Side-chain changes in a minibinder for a GGDEF domain-containing protein

The target was a GGDEF domain-containing protein from a Campylobacterota bacterium.

Target sequence: MKNRLIQQIHENFITYLEKILEHTHEYEYRKRRYKVEYTIALYIAKESIDSEYIRKHVRDTDKLVVLDSNLVAMIFDFADEEAGFKAAENILSFIEPKLSNDEIYISVVNSKDAIDVDEHIRKALNLLMENIESGFRDIPEYPIF

Starting binder: NEYNDIKDELKQAFRQGLDEFRAAGGDRQGQMAAIRNFMARLQALAEKFPSYAENVQVIYNLKQEKLDELEAQ

The predicted pose of the binder on its target:
Amino acid sequence: MKNRLIQQIHENFITYLEKILEHTHEYEYRKRRYKVEYTIALYIAKESIDSEYIRKHVRDTDKLVVLDSNLVAMIFDFADEEAGFKAAENILSFIEPKLSNDEIYISVVNSKDAIDVDEHIRKALNLLMENIESGFRDIPEYPIF
Amino acid sequence: NEYNDIKDELKQAFRQGLDEFRAAGGDRQGQMAAIRNFMARLQALAEKFPSYAENVQVIYNLKQEKLDELEAQ
């Protein structure tokens, strides 16, 4: 593995999966009970992300999960694919200006694109690694396609 | 700059490909056609932006893998 960010995700894949999973129970409950969707977005940079600044802009219904100093997850409640993509871009706007002109990569995966929460999180982590590999730093992708 | 230009066009190509994929409504042949159309758009982008051809090729190869998976079903 030549890219340090991809290697970081590989080496910590299960740890990151478990950390996100801890915060998904209420979103899974609302999805099943109310037939609604939620979106997971991941953000990784080559430097530390100011997660406390992001926290000031998080809605009460959404969740910020700090996975590592340079890696955060957002869970957006009641967010279909279009709303989830827009919410992910909004959060990106609070991260990107604080970075020195360096790379940030994101992945965006809606709950309808996975059979269960485990697959949902795995798809988000795998898509993040694919985006790092391609070098297109701030393009959300949809894994179903 | 050139990166922002290809990024905007790539986002548009992804959106169009996703719309076509979903319009297939689970029809495997329609889903495969959407992926092939997207891959053709990627080839056009690589020609238009040769300095990003290698980056675009990474995405192309990932979609070829998806196409192969659907063919194997």

All structures and binding effects described here were predicted by computation, and none was measured.

The first variant changed Leu18 to Val in the binder's first helix, and was predicted to be neutral. Leucine had rested against the target's Tyr142; valine did too, and also reached Phe145. A smaller hydrophobic side chain apparently served equally well, and the starting binder remained the parent sequence.

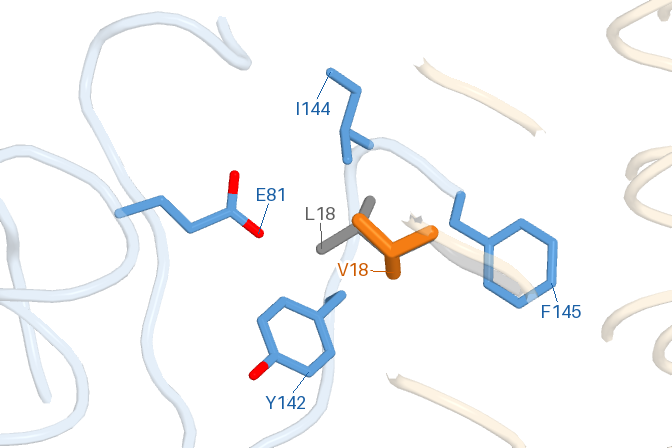
Leu18 to Val near the target's Tyr142 and Phe145, with the old side chain gray, the new one orange and target residues blue, as in all close-ups. Dashes in these pictures mark polar contacts in a single prediction; the description keeps to bonds found in a majority of the models.

Changing Phe14 to Met, in the same helix, was predicted to improve binding. The ring had lain against the target's Glu141 and Phe145, whereas methionine only grazed Glu141, and the binder's Phe21 lost touch with Ile144. These contacts did not explain the gain, though a flexible chain may have fitted the target's loop more easily. Met14 was carried forward.

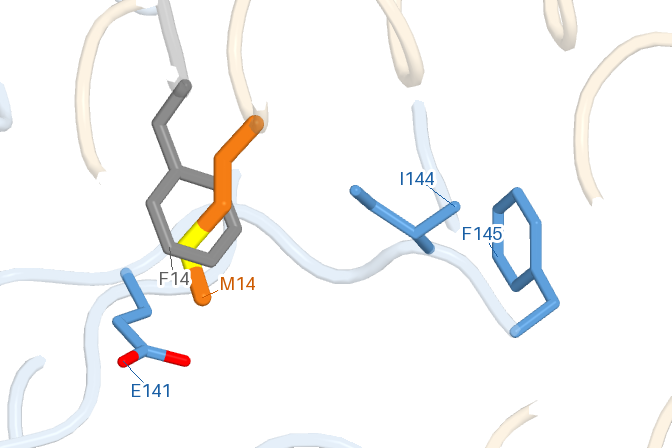
Phe14 to Met, with the target's Glu141, Ile144 and Phe145.

With Leu62 to Gln in the third helix, the modelled interface improved greatly. Leucine had simply leaned on the target's Glu130. Glutamine kept that contact and added hydrogen bonds to the Glu130 backbone and to Glu133. An amide can donate hydrogen bonds where a hydrocarbon cannot, which probably suited this acidic patch. Gln62 joined the parent sequence.

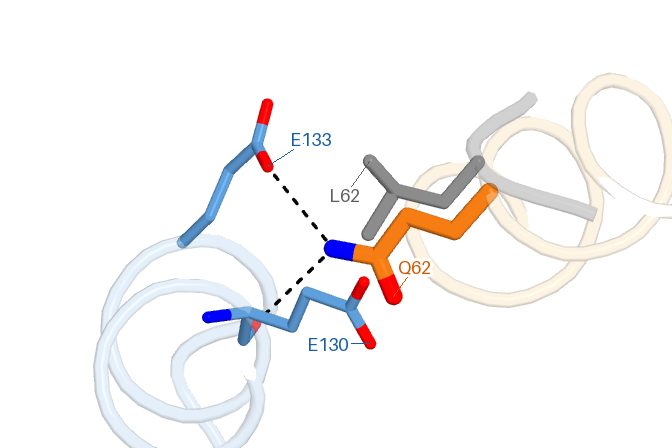
Leu62 to Gln, with the target's Glu130 and Glu133.

Leu10 to Ile, in the first helix, was expected to give a weaker binder. Both isomers touched the target's Phe136, although the binder's Arg22 no longer lay against Lys112. Isoleucine branches closer to the backbone and may have sat less comfortably in the helix. Leucine stayed.

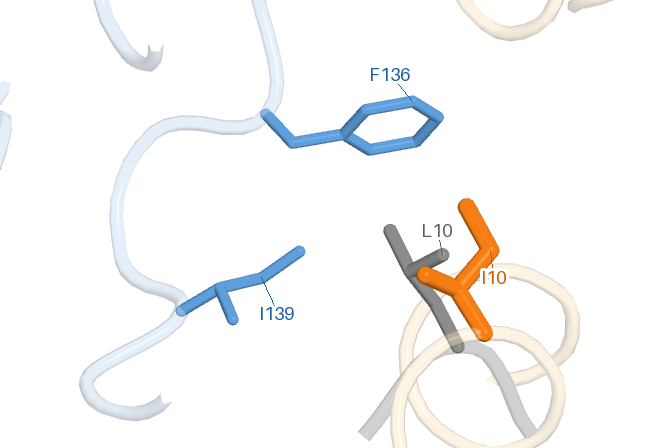
Leu10 to Ile, with the target's Phe136 and Ile139.

Arg22 to His, further along that helix, made the design much less likely to bind, by the model. Arginine had formed salt bridges with the target's Glu81 and Asp113, despite the nearby positive charge of Lys112. Histidine, shorter and mostly uncharged, just brushed Asp113. Losing the bridges was the likely cost, and the change was dropped.

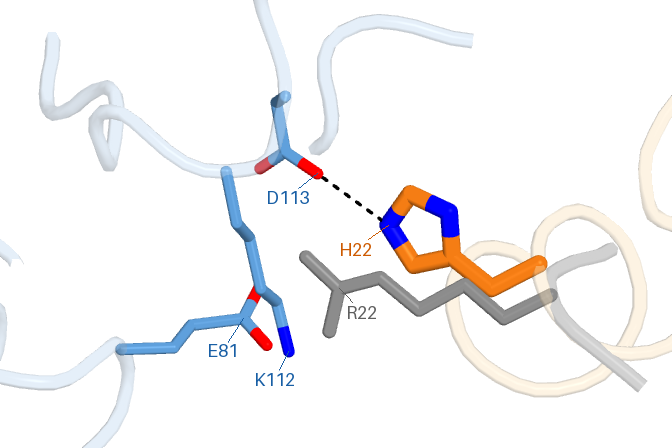
Arg22 to His, with the target's Glu81, Lys112 and Asp113.

The change of Gln62 to Phe was predicted to be deleterious. The ring still met the target's Glu130, but the hydrogen bonds to that residue and Glu133 vanished. Glutamine had now outperformed both leucine and phenylalanine, suggesting that polar bonding mattered more here than hydrophobic bulk, and it was retained.

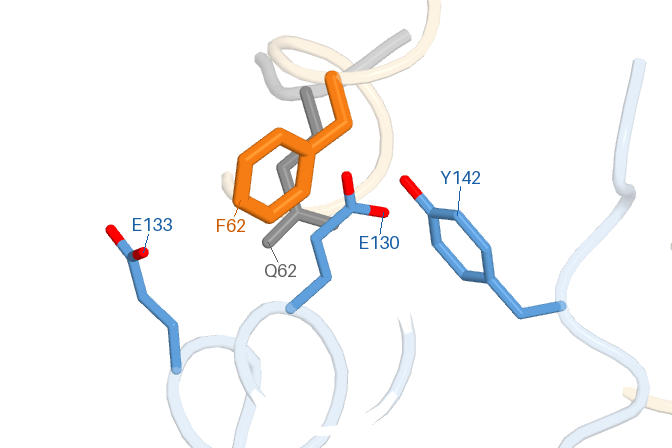
Gln62 to Phe, with the target's Glu130, Glu133 and Tyr142.

The next variant combined Ile6 to Met and Lys11 to Arg in the first helix with Ile35 to Met in the second, and was predicted to impair binding severely. The methionines kept their predecessors' target partners, Phe136 and Phe145 respectively. Arg11 preserved the salt bridge to the target's Glu89 but lay against Phe85 instead of Ile139. No single change could be blamed from this result, and none was kept.

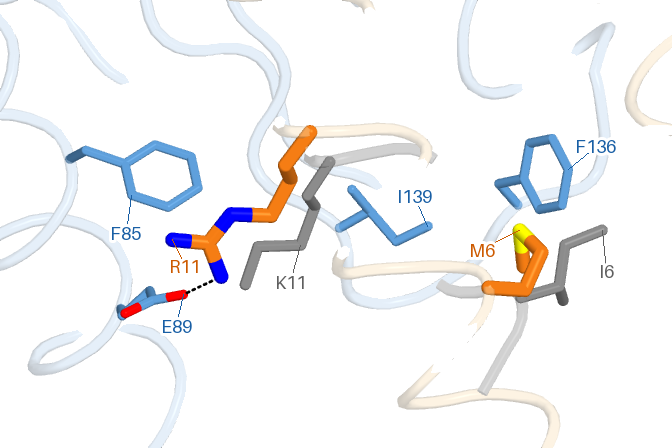
Lys11 to Arg and Ile6 to Met, with the target's Phe85, Glu89, Phe136 and Ile139.

The modelled interface deteriorated with Phe38 to Ile in the second helix. Isoleucine still touched the target's Phe145, but the binder's Ile35 lost its hold on that ring, and Tyr3 and Tyr52 also lost packing. The larger aromatic side chain may have helped shape the pocket around Phe145, and it remained in place.

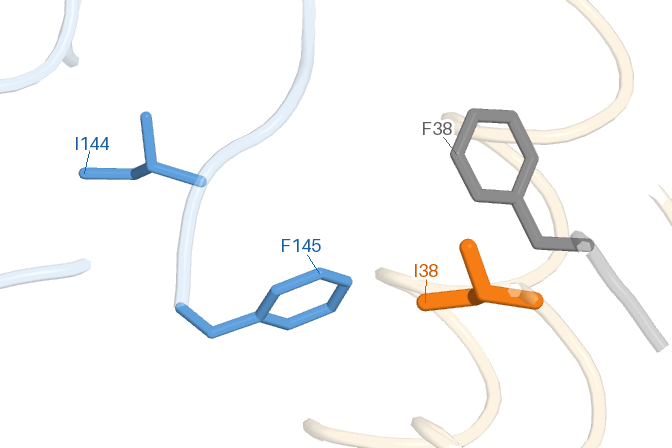
Phe38 to Ile, with the target's Ile144 and Phe145.

Phe21 to Tyr, in the first helix, was predicted to be beneficial. Either ring sat against the target's Phe145, and the added hydroxyl showed no hydrogen bond to the target. Meanwhile the binder's Met14 gained contact with Ile139, and its Arg15 formed a salt bridge with Glu141, so the benefit may have been indirect. This variant became the parent sequence.

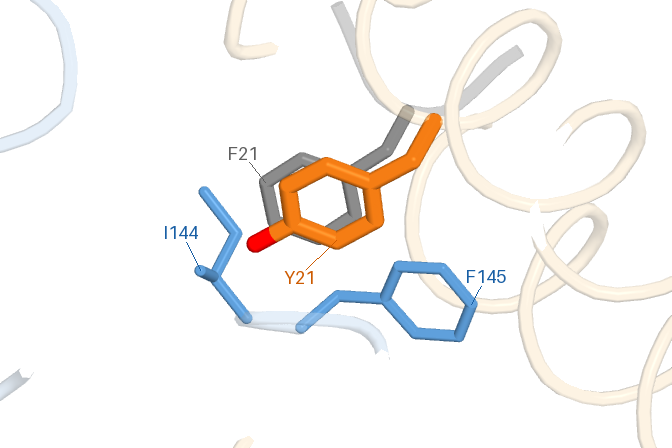
Phe21 to Tyr, with the target's Ile144 and Phe145.

Val58 to Thr, in the third helix, left predicted binding essentially unchanged. The two side chains are similar in shape, and both nestled against the target's Glu133 and Ser134. The bridge from the binder's Arg15 to Glu141 disappeared without evident cost. The parent sequence kept valine.

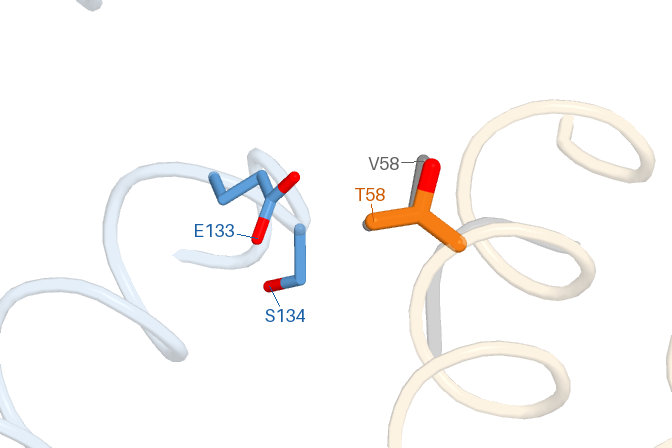
Val58 to Thr, with the target's Glu133 and Ser134.

Ile6 to Met, now on its own, was expected to yield a far weaker binder. Methionine still reached the target's Phe136, but the binder's Tyr3 no longer packed against Arg137, nor Met14 against Ile139. Compact isoleucine perhaps seated the first helix more firmly, and it stayed. This change could also have contributed to the earlier setback when it was combined with others.

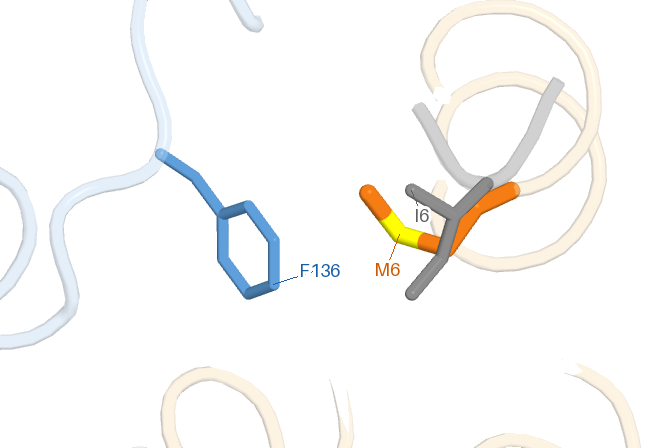
Ile6 to Met, with the target's Phe136.

Asn55 to Ser, in the third helix, was predicted to be strongly deleterious and was discarded. Like asparagine, serine hydrogen-bonded to the backbone of the target's Ser134 and touched Phe136, so the local contacts gave no explanation. Elsewhere, the binder's Gln62 lost a hydrogen bond to Tyr142, hinting that the shorter side chain had shifted the helix.

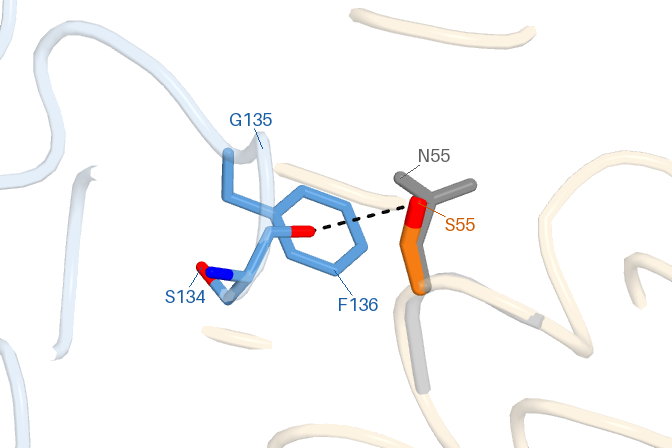
Asn55 to Ser, with the target's Ser134, Gly135 and Phe136.

With Arg22 to Val, the modelled interface deteriorated sharply. Valine made only glancing contact with the target's Glu81, and the salt bridges to Glu81 and Asp113 were gone. New contacts from the binder's Leu18 to Tyr142 and Tyr21 to Ile144 did not compensate. As with histidine, reach and positive charge seemed to be missing, so arginine was kept.

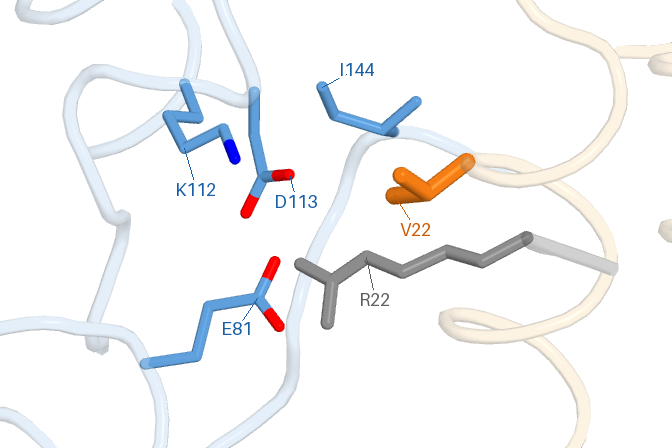
Arg22 to Val, with the target's Glu81, Lys112, Asp113 and Ile144.

Another variant paired Gln31 to Lys and Glu47 to Ala, both in the second helix, with Val58 to Thr, and was more likely to bind, by the model. Positions 31 and 47 had no stable contact with the target before or after, and Thr58 kept valine's partners, Glu133 and Ser134. The binder's Lys63 gained a hydrogen bond to the backbone of the target's Pro143. A more positive binder might have suited this acidic surface, but the credit could not be assigned, and Thr58 alone had been neutral. All three changes entered the parent sequence.

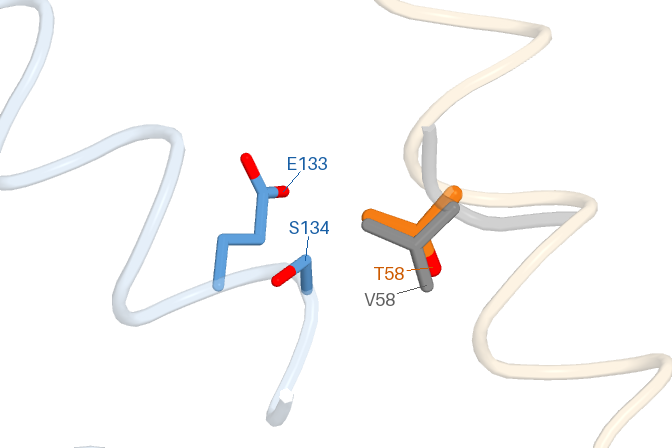
Val58 to Thr, with the target's Glu133 and Ser134.

Together, Leu10 to Ile, Lys11 to Ala and Arg22 to Gln in the first helix were predicted to impair binding greatly. Ile10 kept the target's Phe136 and added Ile139. However, Ala11 gave up lysine's packing on Ile139 and its salt bridge, by then with Glu141, while Gln22 lost the bridges to Glu81 and Asp113. Removing positive charges plausibly hurt, although Ile10 had also been unfavorable alone. The set was rejected.

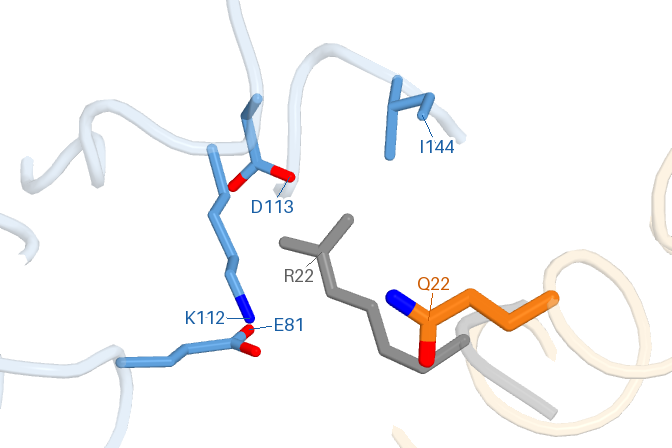
Arg22 to Gln, with the target's Glu81, Lys112, Asp113 and Ile144.

A variant carrying Lys7 to His, Met14 to Tyr and Leu18 to Val, all in the first helix, was expected to be a much weaker binder. His7 had a hydrogen bond to the target's Asp138 in place of lysine's salt bridge, and lost contact with Arg137 and Ile139. Methionine had spanned the target's Ile139, Glu141, Tyr142 and Pro143, whereas Tyr14 met Glu141 and Phe145, as the original phenylalanine had. Val18 kept Phe145 but exchanged Phe85 and Pro143 for Ile144. The individual effects could not be separated, and the parent sequence stood.

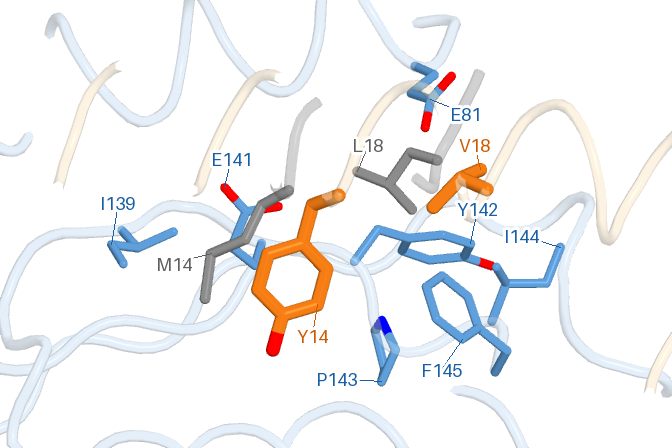
Leu18 to Val and Met14 to Tyr, with the target's Glu81, Ile139 and the stretch from Glu141 to Phe145.

The best design therefore carried Met14, Tyr21, Lys31, Ala47, Thr58 and Gln62. It was expected to be a far stronger binder than the starting one, and its interface was modelled with confidence.

Final binder: NEYNDIKDELKQAMRQGLDEYRAAGGDRQGKMAAIRNFMARLQALAAKFPSYAENVQTIYNQKQEKLDELEAQ

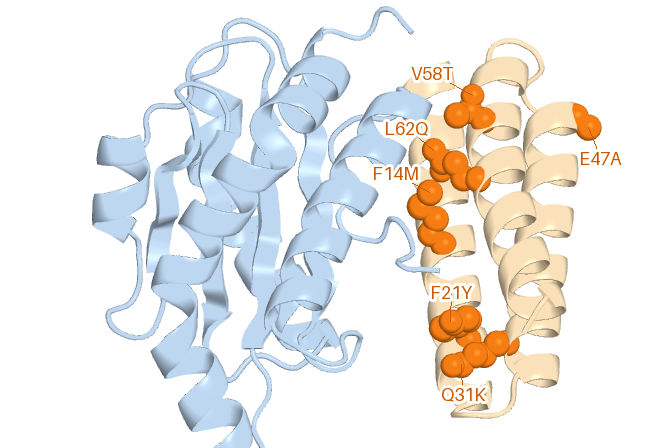
The final complex, with the target pale blue, the binder pale orange and side chains that differ from the start as orange spheres.

Overall, the predictions favored a binder that enclosed the target's Phe136 and Phe145 in largely hydrophobic pockets. The binder's Tyr3, Ile6, Leu10, Tyr52, Val56 and Ile59 surrounded Phe136, with Asn55 bonding to the adjacent backbone. Its Leu18, Tyr21, Ile35 and Phe38 gathered around Phe145, and flexible Met14 covered the intervening loop. Acidic target residues called for long polar or positive side chains: Gln62 for Glu130 and Glu133, Arg22 for Glu81 and Asp113, and, on less direct evidence, Lys7 for Asp138 and Lys11 for Glu141. Binder positions 18 and 58 tolerated conservative changes made singly.

The predictions argued against shorter, uncharged residues at binder position 22, hydrophobic ones at 62 and probably aromatic ones at 14. They also disfavored Met6, Ile10, Ile38 and Ser55, each of which kept its target partners yet lowered predicted binding, suggesting that exact shape mattered as much as making the contact.